Client: How can a small helical binder fit a surface where charged arginines sit among greasy and aromatic side chains? My target is a GGDEF domain-containing protein from a Flavobacteriales bacterium.

Its sequence is: MSEGLSTTGGGLVPWLDRAEVLAATVAQLRKDLNAPELQLPDPGDGAFESLRAQVLPVMEERHRQGQHALGVVLYRVDLPEAHAKRSMAAGGLPELAGQVVLRALQKVLTRMRYAALSGSE

The starting minibinder is: MTAEEKAEKFFSLLEKALEIDEEDLSNELANNLWNAYIDVMFNIEESKKVLEAKGSEIKEKIKKAEESGKSFLVEILKGFELFLKLASQ

Co-folded model of the target and the binder:
Amino acid sequence: MSEGLSTTGGGLVPWLDRAEVLAATVAQLRKDLNAPELQLPDPGDGAFESLRAQVLPVMEERHRQGQHALGVVLYRVDLPEAHAKRSMAAGGLPELAGQVVLRALQKVLTRMRYAALSGSE
Amino acid sequence: MTAEEKAEKFFSLLEKALEIDEEDLSNELANNLWNAYIDVMFNIEESKKVLEAKGSEIKEKIKKAEESGKSFLVEILKGFELFLKLASQ
Repeated sequence: MSEGLSTTGGGLVPWLDRAEVLAATVAQLRKDLNAPELQLPDPGDGAFESLRAQVLPVMEERHRQGQHALGVVLYRVDLPEAHAKRSMAAGGLPELAGQVVLRALQKVLTRMRYAALSGSE
Repeated sequence: MTAEEKAEKFFSLLEKALEIDEEDLSNELANNLWNAYIDVMFNIEESKKVLEAKGSEIKEKIKKAEESGKSFLVEILKGFELFLKLASQ
């Protein structure tokens, strides 16, 4: 369905092969979207798209509720307004959903790297 | 890619992004910059020499990004500065 869109996670998608990264990313999404029902997919090549497909209806509902509801979600995700606006223009809510997953993954990787460096000399 | 090539890619993308208003920054460039930042972050020990040589410019770049309202770049630059400090000690 979204094949050929620029919403892929790019070079970060392989990180979802690691079960701990995937689990943390789902936990991050559940928290940011207030969506505890999001399901943990199998690690691997399809994980990013599975998460995007699950995030999309959440974004659709927030969009339907109005600009304030959508804005609160984007603030919690830490997705800059200009980036979100450009995502919507480029591919609508499907594109935005992919950027939300990518942002969650970015936050997880950053947090995990901080923890790893804190344990080194 | 080598750790040195990853560092050069990050700084190249960063310089491009600094020249573009945040409202005009494409999704592709923003995503590429995040990907490059993460790659450097996870290989910082291997590219430390190159990164430290460029690290002196970081505070100036943070100030420039803040003055231009580029919150996206400020996040990346401050994170990078912190990672360099952690990698040094």

Consultant: We can compare each trial's swaps with the incumbent, the best design so far. Every structure and outcome here is computed, with nothing measured in a lab.

Client: Trp34Tyr in the binder: keep or toss, binding-wise?

Consultant: Either; predicted binding is about the same, so Trp34 stays. From helix 2, it rests against target Gln106. Tyrosine preserves that contact and adds a hydrogen bond to target Thr110, which may just offset its smaller ring.

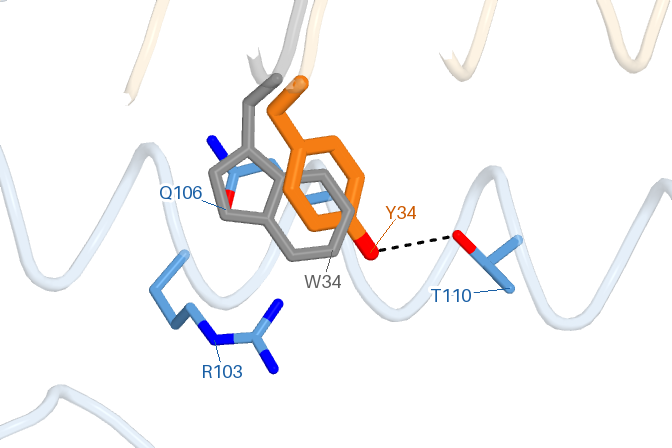
Trp34Tyr near target Gln106 and Thr110, with the old side chain gray, the new one orange and target residues blue. In every panel, a dashed line is a polar contact in that particular model; the description keeps to bonds found in a majority of the models.

Client: Does binding get worse or better with Met41Asp and Gly79Val?

Consultant: Far worse, the prediction says. Met41 in helix 2 lies against target Thr110 and Arg113, while Gly79 in helix 3 grazes target Tyr114. The variant has no reliable placement. Burying a charge or crowding the glycine's space could each be responsible.

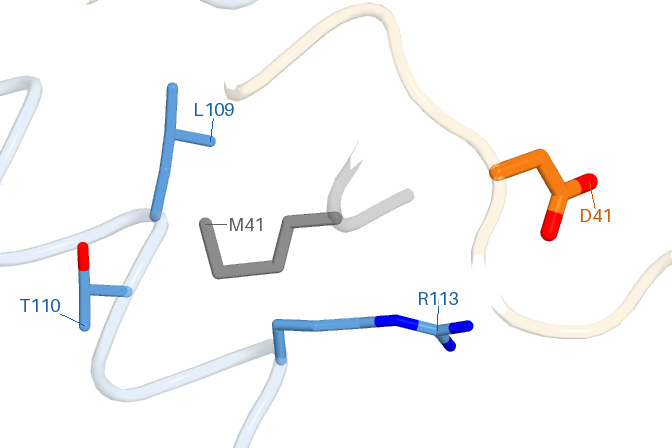
Met41Asp, overlaid on the incumbent's pose, near target Leu109, Thr110 and Arg113.

Client: Do Leu82Phe and Phe83Asn make the association less stable?

Consultant: Yes, it is predicted to be less stable. Both helix 3 residues touch target Tyr114, and Phe83 also reaches target Thr110, Arg113 and Leu117. The new contacts are uncertain. A small polar amide probably cannot replace that ring, though either swap could contribute.

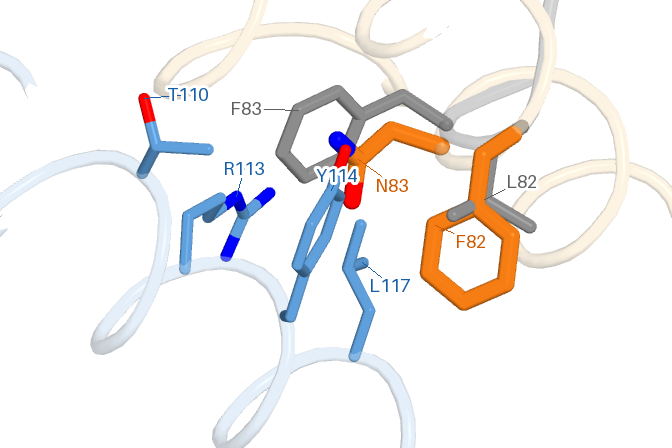
Leu82Phe and Phe83Asn, overlaid on the incumbent's pose, near target Tyr114 and Leu117.

Client: Categorise Phe42Pro: affinity-enhancing, affinity-reducing or affinity-neutral.

Consultant: Strongly affinity-reducing, as modelled. Binder Phe42 nestles among target Trp15, Leu109 and Arg113, and with proline no convincing complex emerges. Proline removes the aromatic surface and, lacking a backbone NH, may also distort helix 2.

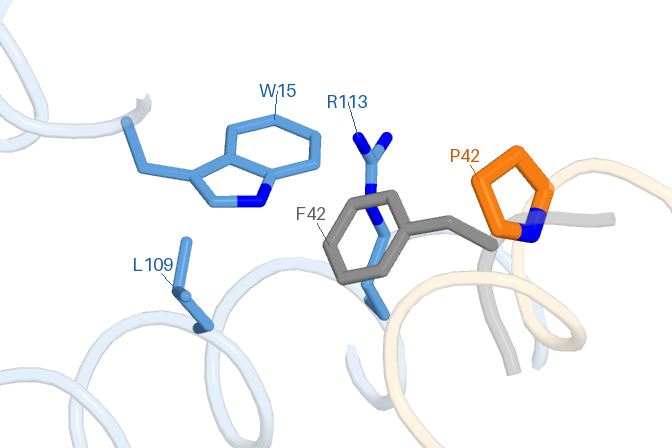
Phe42Pro near target Trp15, Leu109 and Arg113.

Client: Would Leu25Glu with Asn27Ser be preferred over the incumbent?

Consultant: No, the incumbent is expected to bind better. Its loop residue Leu25 hydrogen-bonds through the backbone to target Arg86, and Asn27 in helix 2 bonds to target His83, Arg86 and Ser87. The variant's pose is unresolved. Glutamate may unsettle the loop, or serine may be too short.

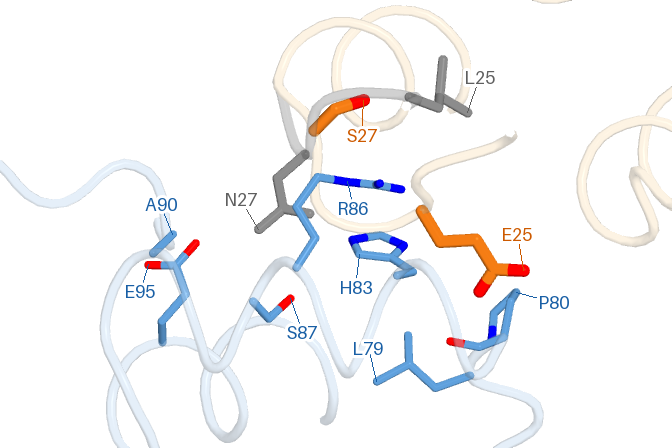
Leu25Glu and Asn27Ser, overlaid on the incumbent's pose, near target His83, Arg86 and Ser87.

Client: Glu23Asp: keep or toss?

Consultant: Either; computed binding hardly changes, so Glu23 stays. This loop residue's backbone hydrogen-bonds to target Arg86, whereas aspartate only brushes target Ala82 and Arg86. That bond seems dispensable here.

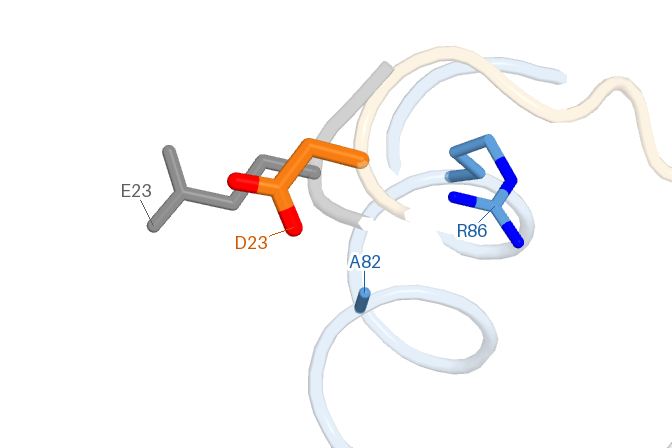
Glu23Asp near target Ala82 and Arg86.

Client: Is binding worse or better with Leu25Ile and Asn27Thr?

Consultant: Better, by prediction, and both swaps carry forward. Ile25 retains the backbone bond to target Arg86. Thr27 trades asparagine's hydrogen bonds for glancing contacts with target His83, Arg86, Ser87 and their surroundings. The contacts do not explain the gain.

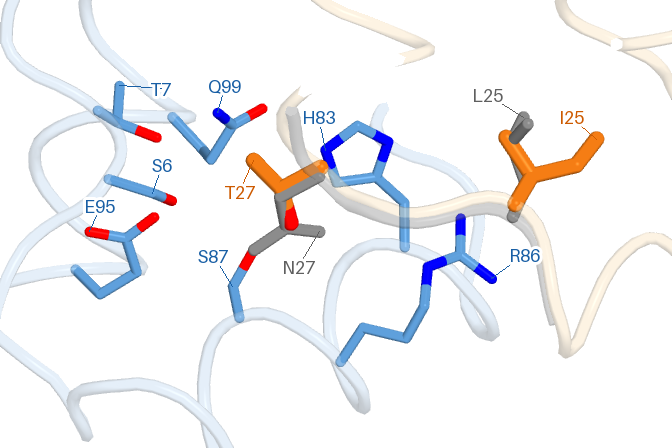
Leu25Ile and Asn27Thr near target His83, Arg86 and Ser87.

Client: Do Ile44Pro and Phe83Ser make the association less stable?

Consultant: Yes, much less stable in the model. Binder Ile44 only skims target Arg113 and Leu117, but Phe83 presses against both, as well as target Thr110 and Tyr114. With no dependable pose, I can only infer a bent helix 2, lost aromatic packing, or both.

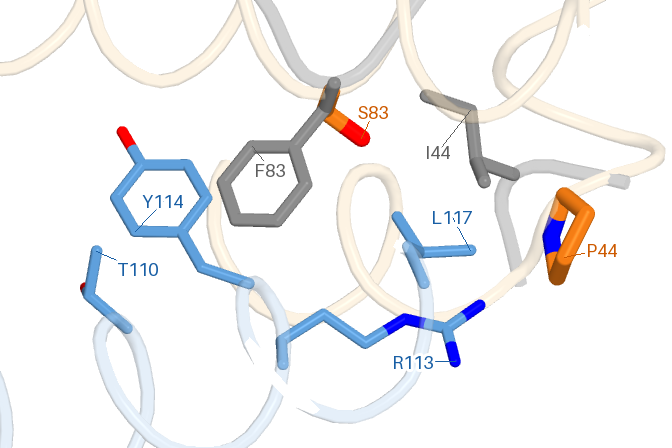
Ile44Pro and Phe83Ser, overlaid on the incumbent's pose, near target Arg113, Tyr114 and Leu117.

Client: How would you categorise Asn35Ser with Phe42Leu?

Consultant: Predicted to be sharply affinity-reducing. Asn35 in helix 2 touches target Leu12, and Phe42 sits against target Trp15, Leu109 and Arg113. Their replacements cannot be placed with confidence. Leucine is greasy but may lack the flat face needed here, although serine's share is unknown.

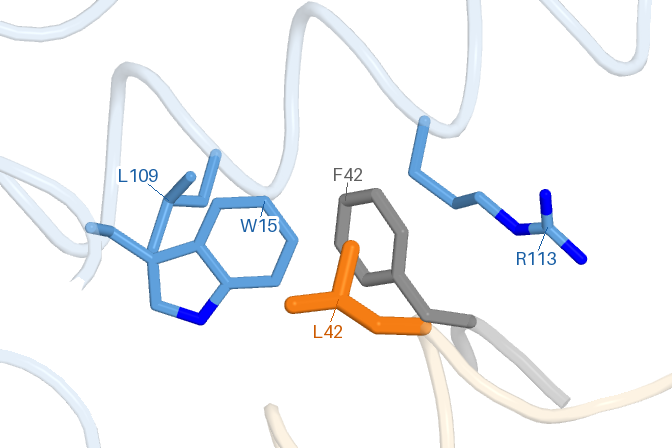
Phe42Leu near target Trp15, Leu109 and Arg113.

Client: Would Thr27Asn be preferred for engaging the target?

Consultant: No; neither is predicted to bind better, so Thr27 stays. Asparagine turns light contacts back into hydrogen bonds with target Arg86 and Ser87, to no evident benefit. This suggests that Ile25 supplies the earlier gain, perhaps by shaping the binder's loop.

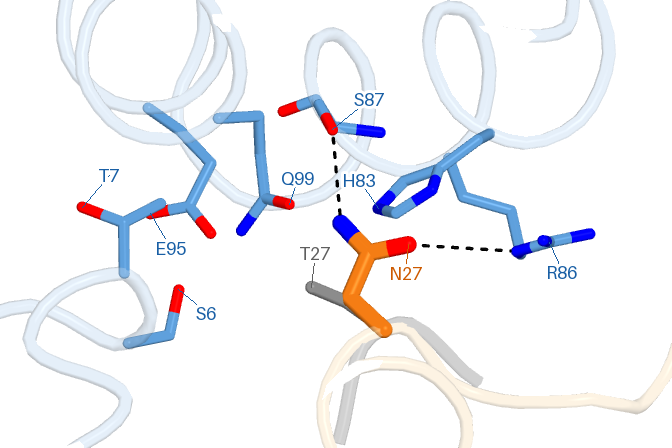
Thr27Asn near target His83, Arg86 and Ser87.

Client: Met41Tyr with Phe83Val: keep or toss?

Consultant: Toss; modelled binding worsens greatly. Binder Met41 and Phe83 both cover target Thr110 and Arg113, and Met41's backbone hydrogen-bonds to that arginine. The variant finds no clear seat. Rigid tyrosine may not fit where methionine bends, and valine may leave a gap.

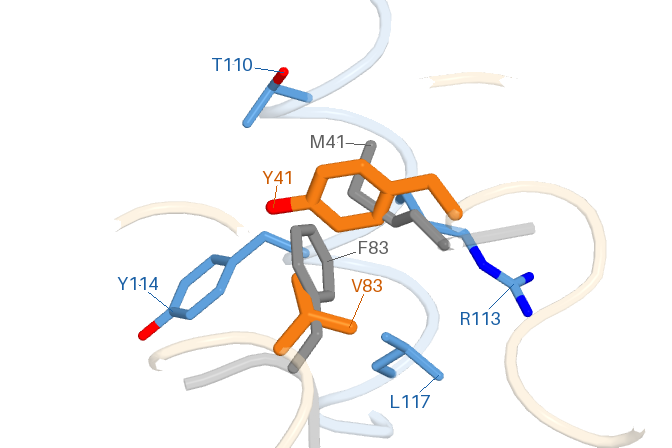
Met41Tyr and Phe83Val near target Thr110, Arg113, Tyr114 and Leu117.

Client: Does Asn35Ala make binding worse or better?

Consultant: Better, according to the prediction, and it joins the incumbent. Asparagine touches target Leu12; alanine fits against both Gly11 and Leu12. Binder Glu22 gains a salt bridge to target Arg86 and binder Ile38 reaches target Trp15, while binder Trp34 loses contact with target Arg103. A small, helix-friendly methyl group plausibly allows a closer approach to this nonpolar spot.

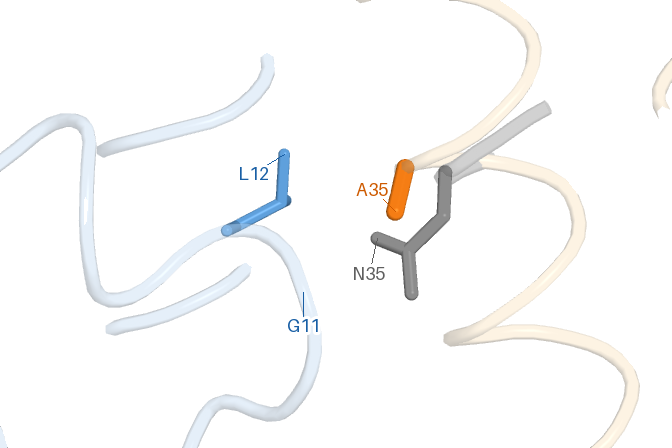
Asn35Ala near target Gly11 and Leu12.

Client: Do Glu75Met and Leu86Phe make the association less stable?

Consultant: Yes, computed stability falls steeply. In helix 3, Glu75 forms a salt bridge with target Arg103 despite the like charge of target Asp78 nearby. Methionine gives up both interactions and touches target Pro80. Binder position 86 meets target Tyr114 with either side chain. The lost bridge or the added bulk may outweigh new packing by binder Glu22 and Trp34.

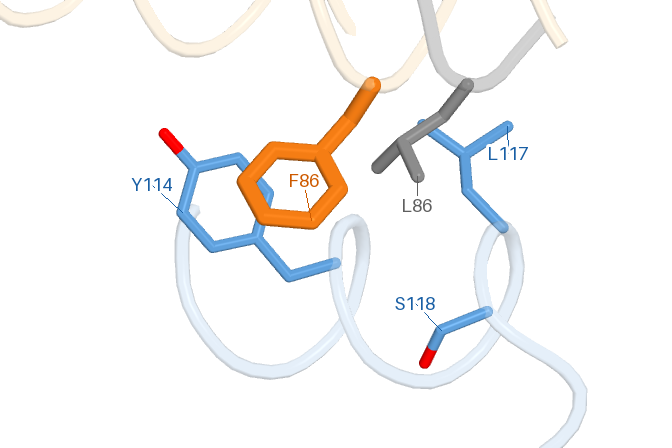
Leu86Phe near target Tyr114, Leu117 and Ser118.

Client: Categorise Phe42Pro together with Glu66Gln.

Consultant: Heavily affinity-reducing, by prediction, with no trustworthy pose. Binder Glu66 has no consistent target contact, while proline again removes the ring lying against target Trp15, Leu109 and Arg113. Given its trial alone, Phe42Pro is the likely cause.

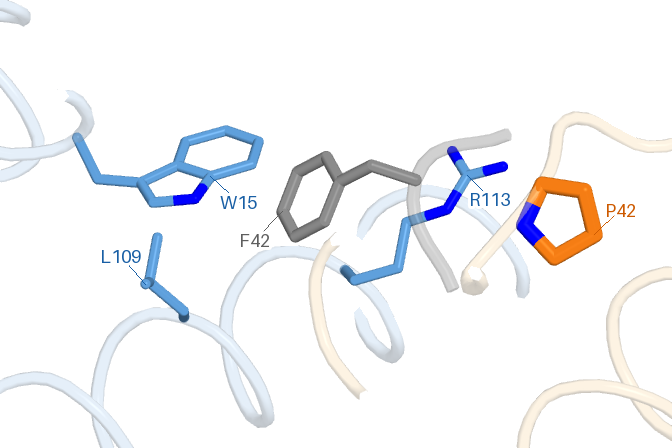
Phe42Pro, overlaid on the incumbent's pose, near target Trp15, Leu109 and Arg113.

Client: Would Glu22Trp with Phe83Ile be preferred over the incumbent?

Consultant: No, the incumbent is predicted to bind far better. In the loop, tryptophan forfeits the salt bridge to target Arg86 and only grazes it and Ala82. Isoleucine loses the ring's hold on target Arg113, Tyr114 and Leu117. Either loss could matter, and binder Glu23 regaining its backbone bond to target Arg86 does not compensate.

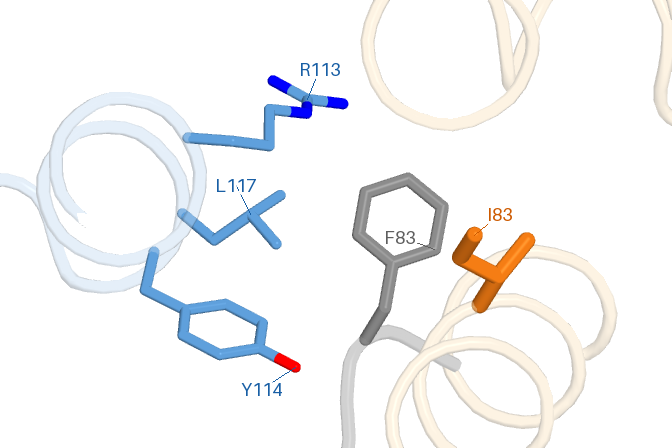
Phe83Ile near target Arg113, Tyr114 and Leu117.

Client: Phe42Met with Leu86Glu: keep or toss?

Consultant: Toss; expected binding is much weaker. The swaps remove the ring beside target Trp15 and put a charge where binder Leu86 meets target Tyr114. The resulting arrangement is uncertain, but both could erode nonpolar packing.

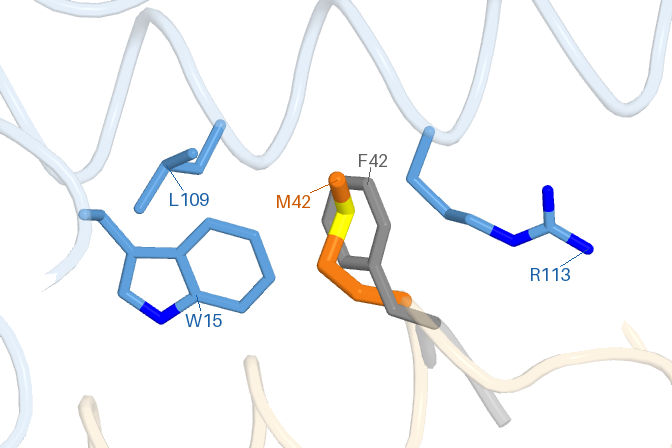
Phe42Met near target Trp15, Leu109 and Arg113.

Client: Is binding worse or better with Glu23Asp and Ala30Tyr?

Consultant: Better, as modelled, and both carry forward. Ala30 in helix 2 makes no lasting contact, whereas tyrosine reaches target Pro80 and His83. Asp23 turns a light touch on target Arg86 into a backbone hydrogen bond. Binder Glu22, Thr27 and Asn31 gain packing against target Ala82, His83 and Gly9 respectively, though Glu22 loses its salt bridge. Since Glu23Asp alone is neutral in an earlier background, the new ring is the likelier contributor.

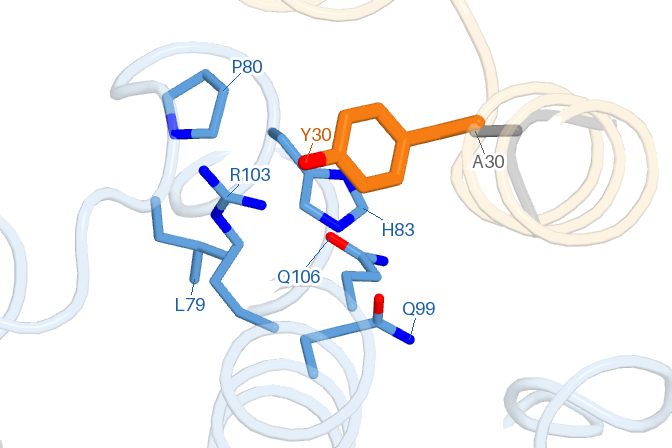
Ala30Tyr near target Pro80 and His83.

Client: Do Tyr30Lys and Phe83Tyr make the association less stable?

Consultant: Yes, far less stable in the prediction. Lysine abandons the packing against target Pro80 and His83 and brings positive charge near target Arg86. Binder Glu22 and Thr27 lose packing too. Binder Tyr83 keeps most of phenylalanine's contacts and hydrogen-bonds to the backbone of target Tyr114, but leaves target Thr110. I suspect the lysine, without being able to clear the tyrosine.

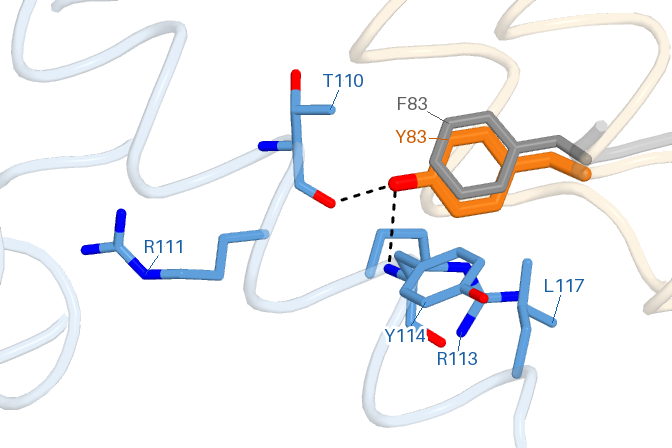
Phe83Tyr near target Thr110, Arg113, Tyr114 and Leu117.

Client: Categorise Ile44Pro on its own.

Consultant: Affinity-reducing, as computed. Isoleucine skims target Arg113 and Leu117; proline skims only Arg113. Binder Met41 and Gly79 gain contacts with target Tyr114, but binder Phe83 and Leu86 lose theirs, and Phe83 also leaves target Arg113. Proline may bend helix 2 and shift its neighbour. The steeper fall when Phe83Ser accompanies it, albeit in another background, suggests that serine does harm of its own.

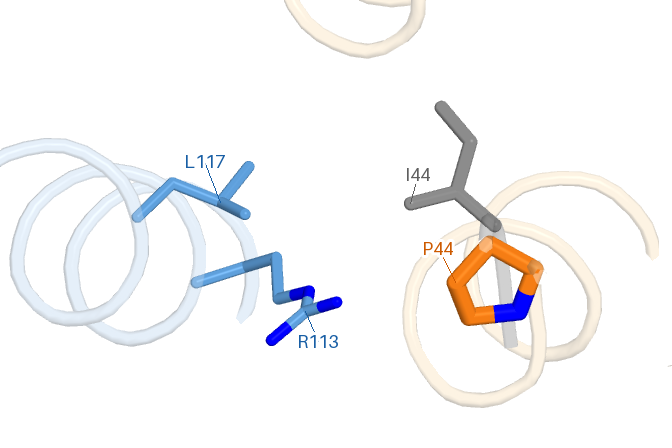
Ile44Pro near target Arg113 and Leu117.

Client: Which design comes out best overall?

Consultant: The one carrying Glu23Asp, Leu25Ile, Asn27Thr, Ala30Tyr and Asn35Ala. It is predicted to bind far better than the start, with a confidently modelled interface.

Its sequence is: MTAEEKAEKFFSLLEKALEIDEDDISTELYNNLWAAYIDVMFNIEESKKVLEAKGSEIKEKIKKAEESGKSFLVEILKGFELFLKLASQ

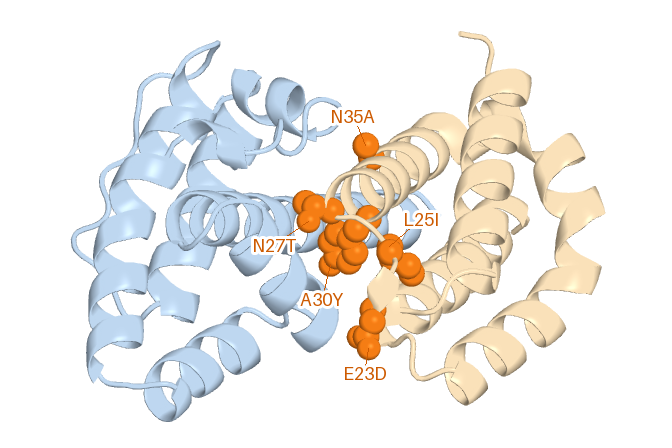
The whole final complex, with the target pale blue, the binder pale orange and side chains that differ from the start as orange spheres.

Client: What does this target want from a binder?

Consultant: The predictions favor a nonpolar core on helices 2 and 3. Binder Ile38 and Phe42 cover target Trp15 and Leu109, while binder Met41, Leu82, Phe83 and Leu86 share the patch formed by target Thr110, Arg113, Tyr114 and Leu117. Phenylalanine is the safest choice at 42 and 83, although most replacements come paired with another swap.

Around that core, they favor small alanine at binder position 35 facing target Gly11 and Leu12, tyrosine at 30 facing target Pro80 and His83, and isoleucine at 25 in the loop whose backbone holds target Arg86. Binder Glu45 and Glu75 supply acidic partners for target Arg113 and Arg103, though neither is tested alone. There is latitude for tryptophan or tyrosine at binder position 34, threonine or asparagine at 27, and either acid at 23, so an extra hydrogen bond need not improve predicted binding.

They argue against proline in helix 2 and, less certainly because the swaps are paired, against shrinking the core rings, placing charges at binder positions 25, 41 or 86, removing the acids at 22 or 75, and bringing lysine close to target Arg86.